# Reading a nanobody interface, change by change

The target is a Clostridia protein containing the fourth winged-helix domain of elongation factor SelB.

Target sequence: MLKTRILEKNCYEEAKKLIYDYIKKNGSITAAQWRDLLNTSRKYAVALLENFDSIKLTKRIDDKRVLQD

Starting nanobody, numbered sequentially along the chain: QVKLEESGGGLVQAGGSLRLSCAASERTFNRHNTAWFRQAPGAEREFVAVISKNGDSAYYADSVKGRFTISRDNAKVTVYLQMNNLKREDTAVYFCAVIVVRESGDYISVKLYWGQGTQVTVSS

Predicted complex (target, then binder):
Amino acid sequence: MLKTRILEKNCYEEAKKLIYDYIKKNGSITAAQWRDLLNTSRKYAVALLENFDSIKLTKRIDDKRVLQD
Amino acid sequence: QVKLEESGGGLVQAGGSLRLSCAASERTFNRHNTAWFRQAPGAEREFVAVISKNGDSAYYADSVKGRFTISRDNAKVTVYLQMNNLKREDTAVYFCAVIVVRESGDYISVKLYWGQGTQVTVSS
Repeated sequence: MLKTRILEKNCYEEAKKLIYDYIKKNGSITAAQWRDLLNTSRKYAVALLENFDSIKLTKRIDDKRVLQD
Repeated sequence: QVKLEESGGGLVQAGGSLRLSCAASERTFNRHNTAWFRQAPGAEREFVAVISKNGDSAYYADSVKGRFTISRDNAKVTVYLQMNNLKREDTAVYFCAVIVVRESGDYISVKLYWGQGTQVTVSS
């Protein structure tokens, strides 16, 4: 069985910096853009976006996320 | 461990062009998206462009759209950034990074592996 181990703290911080860097330059990101940036499924991409919303890193506006402060 | 080496930087006059290369030490590089970032002195690192593992899609920062083109040649294990119509504000150290994502059940991990950077200086 092949298993990807998650070092949640380091890898989570990397994902936060990546989405921040993208939105800072582009103003927003869609779930499809985030999924494509990560080369992952919509399930995993949306799960991260919902987490970023919950910690007030991002805010959902319609079909996009923007930085929350 | 994937090792990345950027090249192609240098001094160029405004309006000029440069082509940066990001060469990888291992073919596992071809399994992942690759991005370019840049950092000017005293500034935050900023996103420039990203290309999918197979080269079929790319996204750009608004400030470089229409001037920069990211591409890849997986046979050479290399990603390129063609920079045209260069401006003073493009002066920075340019870094490539491989975006390694792994999924397992309810977990996802995201890890970036960085090159050493290549200097681009645009003079008036």

Every structure and outcome here is a computer prediction, and none has been confirmed by experiment.

## 1. L112I

Is L112I an upgrade? No, it is a predicted downgrade, and the starting design remains the current lead.

The binder's L112, in CDR3, rests against target L18 and hydrogen-bonds through its backbone to target E14. Isoleucine branches closer to the backbone, which may suit this spot poorly, but the variant cannot be placed reliably enough to tell.

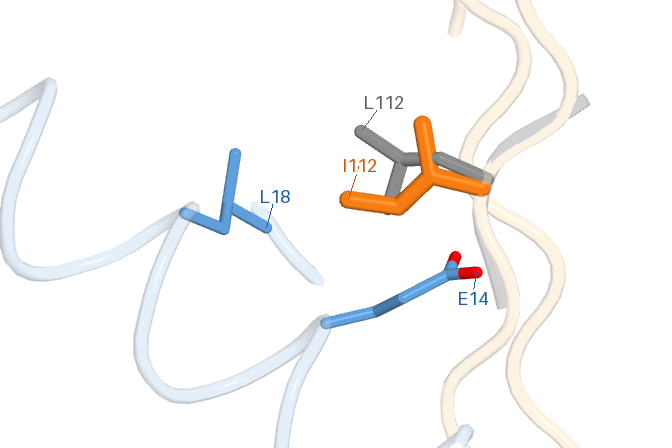
L112I beside target E14 and L18, with the old side chain in gray, the new one in orange and target residues in blue. In every panel, a dashed line is a polar contact in that particular model; the text goes by what most predictions agree on, which may be fewer bonds.

## 2. V101T

Is the V101T variant worth pursuing for binding? Yes, it is predicted to bind better, and it becomes the current lead.

Valine at this CDR3 position simply leans on target L38. Threonine has nearly the same shape but trades a methyl for a hydroxyl, which hydrogen-bonds to the backbone of L38. The likely lesson is that a hydrophobic residue can still offer a polar partner through its main chain.

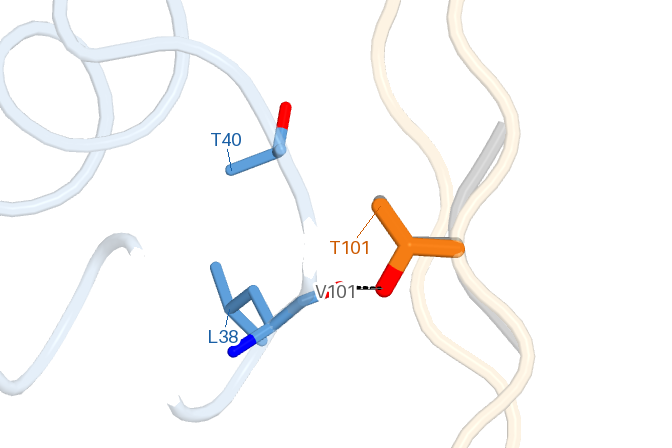
V101T with target L38 and T40.

## 3. K111R

Does predicted binding go up, go down or stay flat after K111R? It stays flat, so lysine remains.

The binder's K111, in CDR3, forms a salt bridge with target E14. Arginine keeps the positive charge but loses that bridge and lies against target C11, while binder I108 picks up target T40. The gains and the loss may roughly cancel.

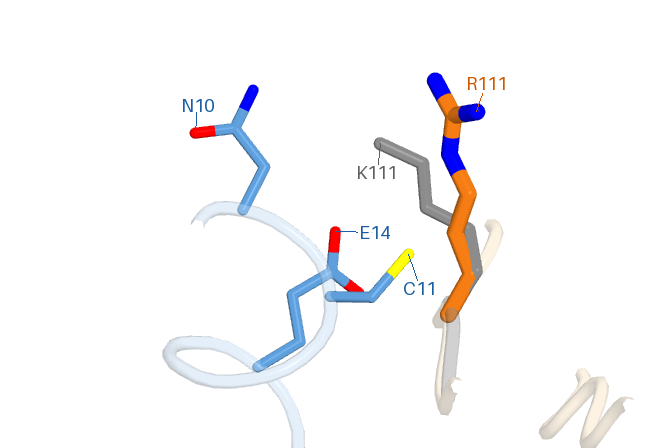
K111R with target N10, C11 and E14.

## 4. E103R

Imagine a binder that differs from the current lead only by E103R. How would its affinity compare? It is predicted to be lower, and the change is dropped.

In CDR3, E103 hydrogen-bonds to target T40 and lies along target Y44. Arginine still reaches the tyrosine but loses the bond, plausibly because it cannot accept a hydrogen bond as a carboxylate does.

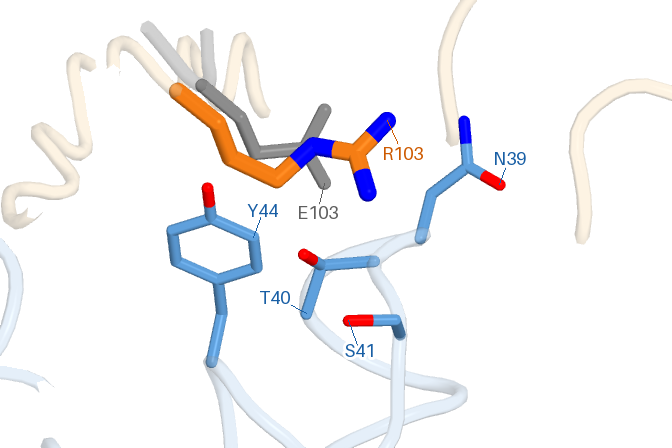
E103R with target N39, T40, S41 and Y44.

## 5. N33Q

Is N33Q an upgrade? No, the prediction is a large downgrade, so asparagine stays.

The binder's N33, in CDR1, hydrogen-bonds to the backbone of target D36 and L37. Glutamine carries the same amide on a longer arm, and with it no dependable binding arrangement emerges. Backbone partners have little freedom to move, so the extra length may put the amide out of register.

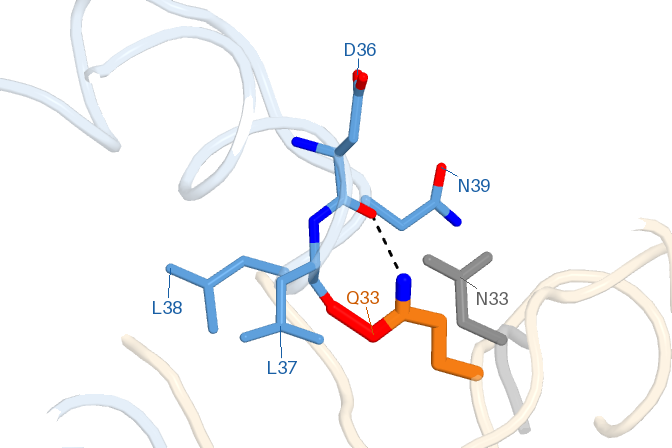
N33Q with target D36, L37, L38 and N39.

## 6. D106L

Is the D106L variant worth pursuing? Not for binding, which is predicted to be about the same, so it is left behind.

The binder's D106, in CDR3, makes a backbone-to-backbone hydrogen bond with target R5. Leucine instead settles against target L2, and binder I108 gains target T40. Hydrophobic contact appears to replace the polar one at no net benefit.

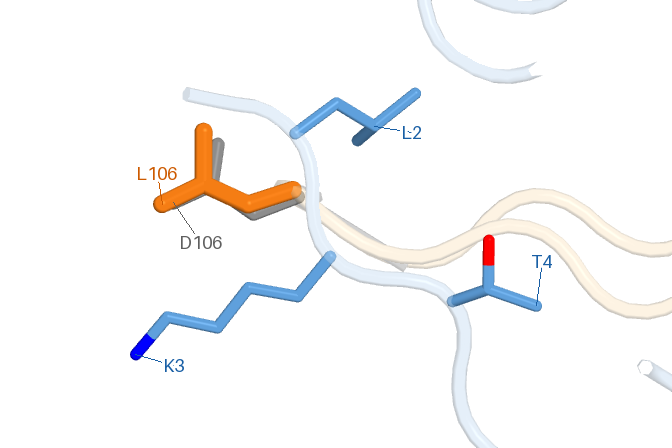
D106L with target L2, K3 and T4.

## 7. V50Y and Y59W

Which way does predicted binding move after V50Y and Y59W together? Down, and neither change is kept.

Both sit in CDR2. Binder position 50 touches target L37 as either valine or tyrosine. Binder Y59 lies against target Q33 and D36 and hydrogen-bonds to D36, whereas tryptophan shifts to target Y22 and N26.

Elsewhere, binder I99 gains target L37 and I108 gains target T40. Losing the D36 bond is a plausible cost, but the added bulk at position 50 could also be responsible.

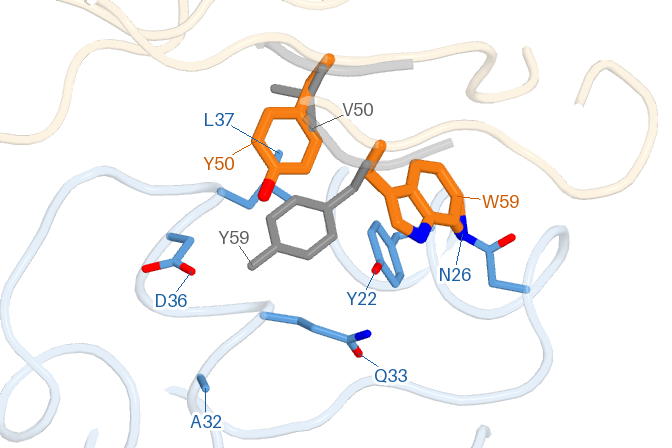
V50Y and Y59W with target Y22, N26, A32, Q33, D36 and L37.

## 8. N33V and Y59W

Suppose the current lead takes on N33V and Y59W. How would its affinity compare? It is predicted to be far lower, and both are discarded.

Valine's side chain cannot make the hydrogen bonds of binder N33 and only grazes target D36, L37 and N39. Tryptophan touches D36 this time, but without tyrosine's hydrogen bond. Framework E44 also loses its bond to target Y20. With several losses at once, the blame cannot be divided.

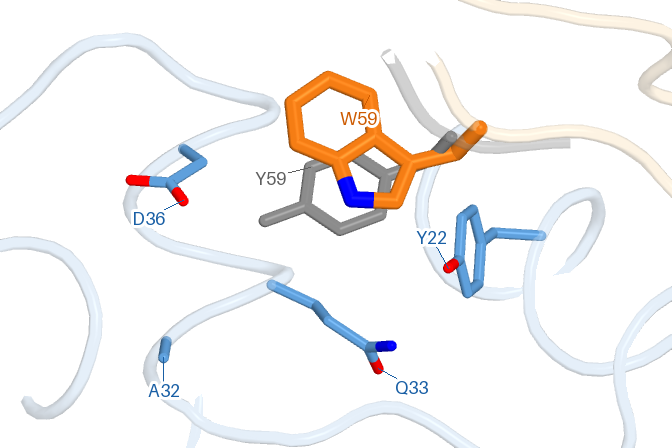
Y59W with target Y22, A32, Q33 and D36.

## 9. N33I and G105A

Is the pairing of N33I and G105A an upgrade? No, it is a steep predicted downgrade, and the current lead holds.

The modelled complex is too uncertain to read. Isoleucine removes the amide that binder N33 offers the target backbone. Alanine may restrict CDR3 where G105 hydrogen-bonds through its backbone to target Y44. Either or both could matter.

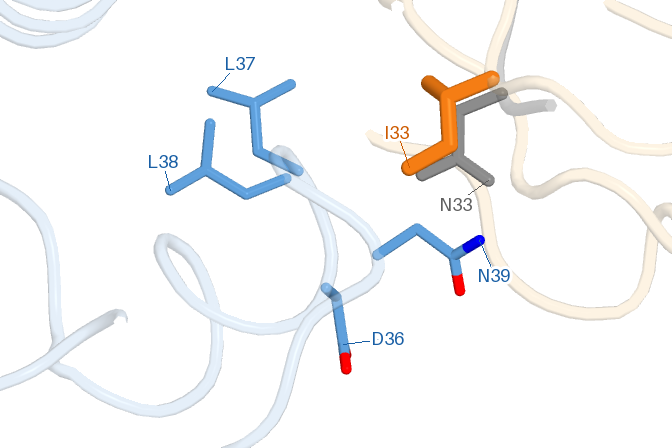
N33I with target D36, L37, L38 and N39.

## 10. N33H and D106E

Is a variant with N33H and D106E worth pursuing? No, it is predicted to bind much worse and is set aside.

Again the binder has no trustworthy placement. Histidine can form hydrogen bonds, but its ring is bulkier than the amide of binder N33, while glutamate lengthens the CDR3 residue that pairs with target R5. Earlier designs cast more suspicion on position 33, though this one cannot separate the two.

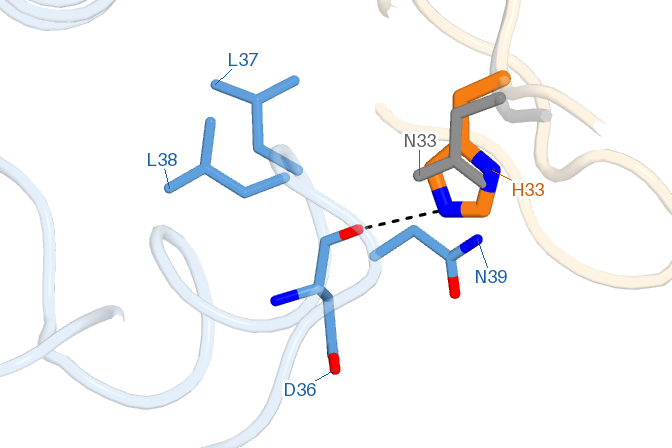
N33H with target D36, L37, L38 and N39.

## 11. I99V

Up, down or flat: where does predicted binding go after I99V? Sharply down, so isoleucine stays.

The binder's I99, in CDR3, presses against target L18, on a helix. The shorter valine loses L18 and touches target L38 instead, and binder I108 gains target T40. Hydrophobic character alone seems insufficient here, since the side chain probably needs the reach to cover L18.

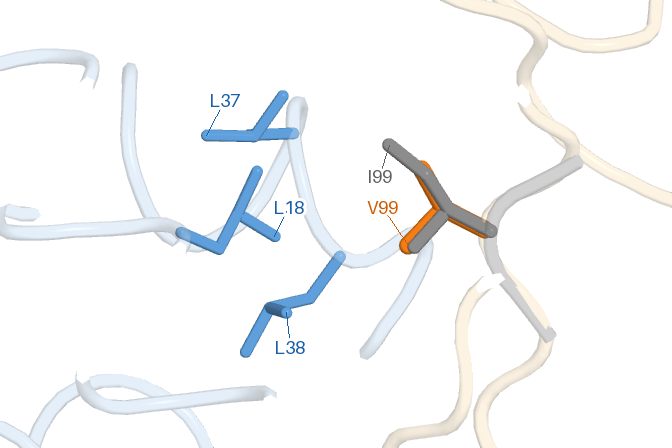
I99V with target L18, L37 and L38.

## 12. L112I with T101 in place

Picture L112I again, now on the current lead carrying V101T. How would affinity compare? It is predicted to be far lower, and leucine is retained.

This time the contacts are readable. Isoleucine keeps leucine's backbone bond to target E14 and adds contact with target E14 and L18. Binder E103 gains a bond to the backbone of target S41 and I108 gains target T40, while E44 loses its bond to target Y20. These contacts do not explain so large a drop, a reminder that more contact need not mean a better design.

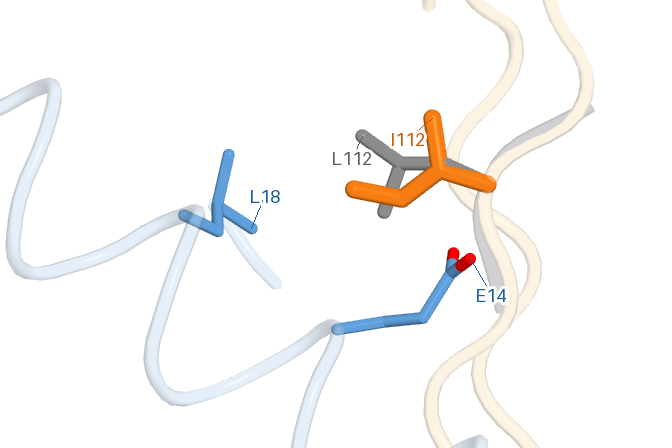
L112I with target E14 and L18.

## 13. K53W and A58T

Are K53W and A58T together an upgrade? Yes, a predicted upgrade, and both enter the current lead.

In CDR2, position 53 only brushes target N39 as lysine or tryptophan, and position 58 has no consistent target contact before or after. Binder I108 gains target T40, but that also happens in designs that do not improve. The contacts leave the gain unexplained, and neither change can claim it alone.

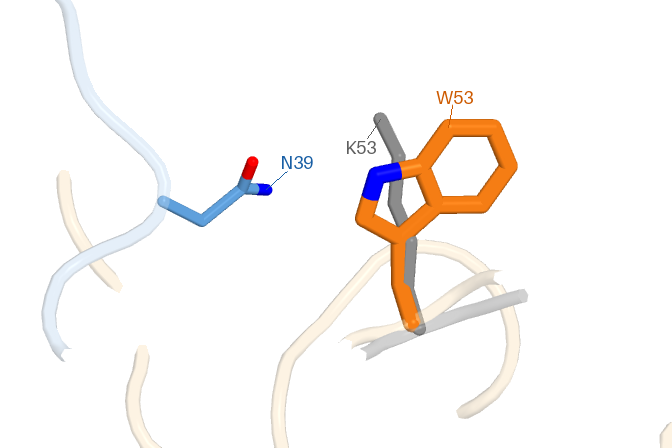
K53W with target N39.

## 14. S57T

Is the S57T variant worth pursuing for binding? Yes, it is expected to bind better, and it takes over as the current lead.

Serine at this CDR2 position scarcely reaches target D36, while threonine sits firmly against it. The added methyl probably fills a small gap while keeping a hydroxyl near the acidic residue. The gain comes even though binder K111 loses a contact with target C11.

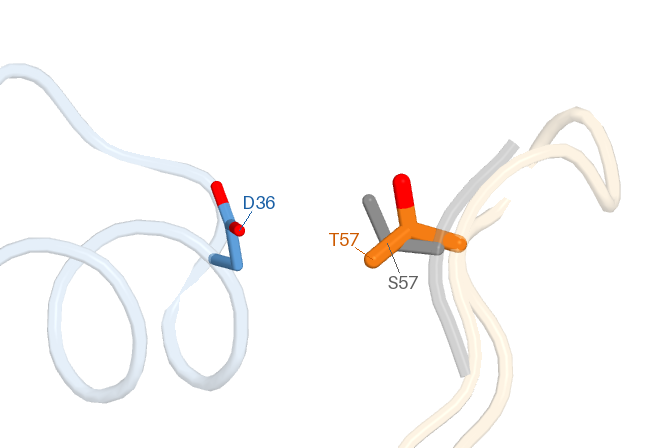
S57T with target D36.

## 15. N33S

Does predicted binding rise, fall or hold after N33S? It falls, and asparagine is kept.

Serine preserves the hydrogen bonding from binder position 33 to the backbone of target D36 and L37, but the surroundings shift. Binder R31 gains a backbone bond to target N39, and Y59 gains target Y22 and L37. In the framework, F37, E44 and A61 lose their contacts with target L18, Y20 and K25, respectively.

Perhaps the shorter side chain makes its bonds only by reseating the binder. Preserving them may be why the drop is milder than with glutamine.

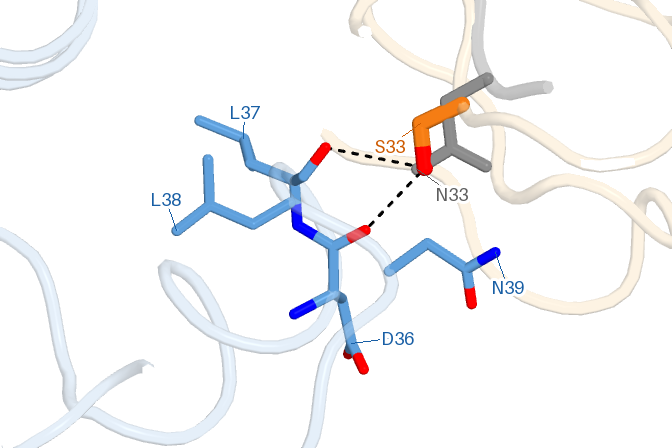
N33S with target D36, L37, L38 and N39.

## 16. L112Y

Imagine the current lead altered only by L112Y. How would its affinity compare? It is predicted to be much lower, so the change goes no further.

Leucine's backbone bonds to target E14, but the tyrosine variant yields no reliable arrangement to inspect. With both a differently branched residue and a larger aromatic one faring poorly, this CDR3 position seems sensitive to shape.

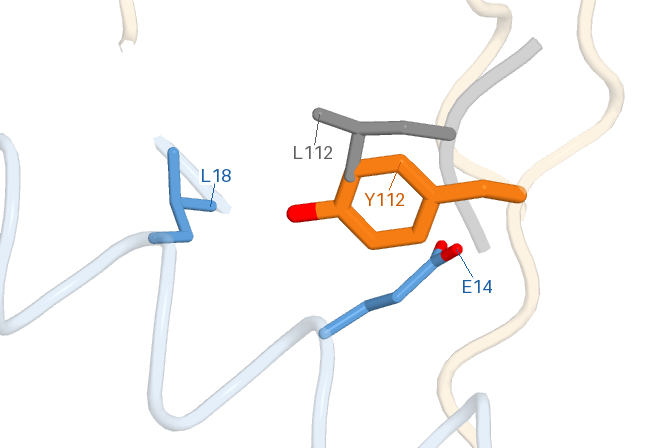
L112Y with target E14 and L18.

## 17. S109G

Is S109G an upgrade? No, it is more of a predicted sidegrade, and serine stays.

The binder's S109, in CDR3, rests on target C11, which glycine hardly reaches. Framework A61 also loses target K25. Since the outcome moves so little, these small contacts probably contribute little.

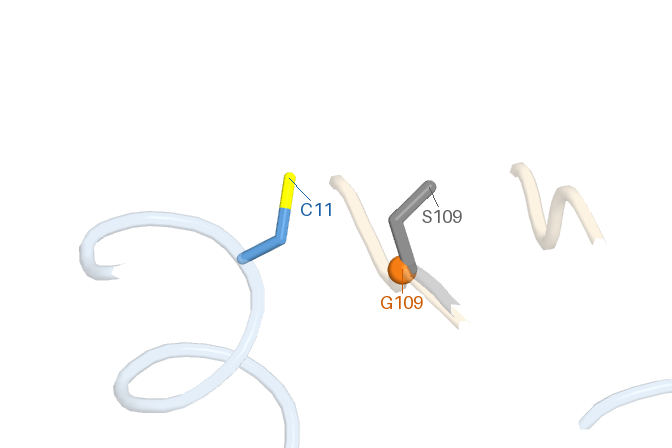
S109G with target C11.

## 18. T57K and T101I

Is a variant with T57K and T101I worth pursuing? No, it is predicted to bind far worse, and both threonines remain.

In CDR2, lysine keeps threonine's contact with target D36 and adds a salt bridge. In CDR3, isoleucine touches target L38 but gives up the hydrogen bond to its backbone. That loss fits the earlier benefit of V101T, although lysine may carry a cost too. The new salt bridge does not rescue the pair.

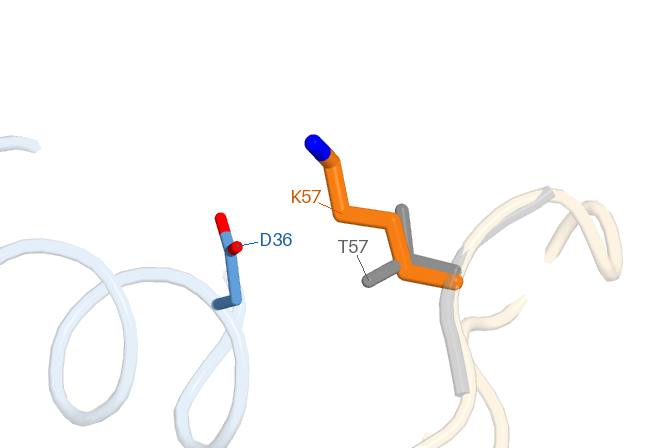
T57K with target D36.

## What does this target ask of a binder?

The best design comes from step 14 and carries K53W, S57T, A58T and V101T. It is predicted to bind far better than the start, with a confidently modelled interface.

Final sequence: QVKLEESGGGLVQAGGSLRLSCAASERTFNRHNTAWFRQAPGAEREFVAVISWNGDTTYYADSVKGRFTISRDNAKVTVYLQMNNLKREDTAVYFCAVIVTRESGDYISVKLYWGQGTQVTVSS

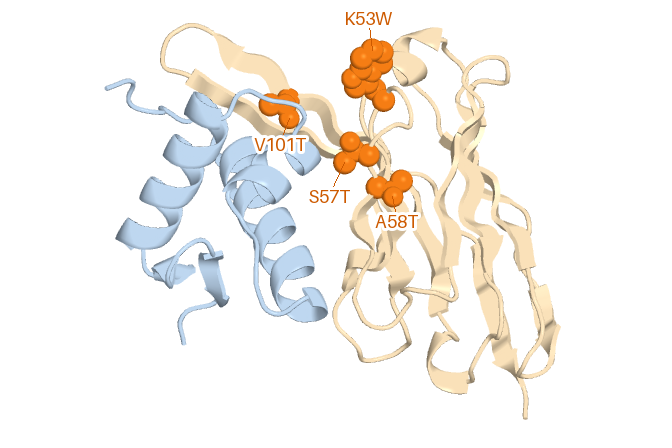
The final complex, with the target in pale blue, the binder in pale orange and the side chains that differ from the start as orange spheres.

The predictions favor compact polar side chains facing the backbone of target D36, L37 and L38: asparagine at binder position 33 and threonine at 101. They also favor threonine at 57 against target D36, glutamate at 103 bonding to target T40, and isoleucine at 99 reaching target L18. Leucine is preferred at 112, and tyrosine at 59 is the safer choice for its bond to target D36. W53 and T58 are supported only as a pair.

Other contacts persist without having been tested alone. Framework F37, F47, R45 and E46 engage the target helix spanning L18 to K25, while I108 and V110 give CDR3 hydrophobic contact with target Y44, L48, A15 and L38. Binder positions 106, 109 and 111 tolerate the changes tried, without gain.

The predictions argue against replacing binder N33, shortening I99, reshaping L112 or reversing the charge of E103. At those positions, preserving fit is favored, and even a conservative-looking change can be costly.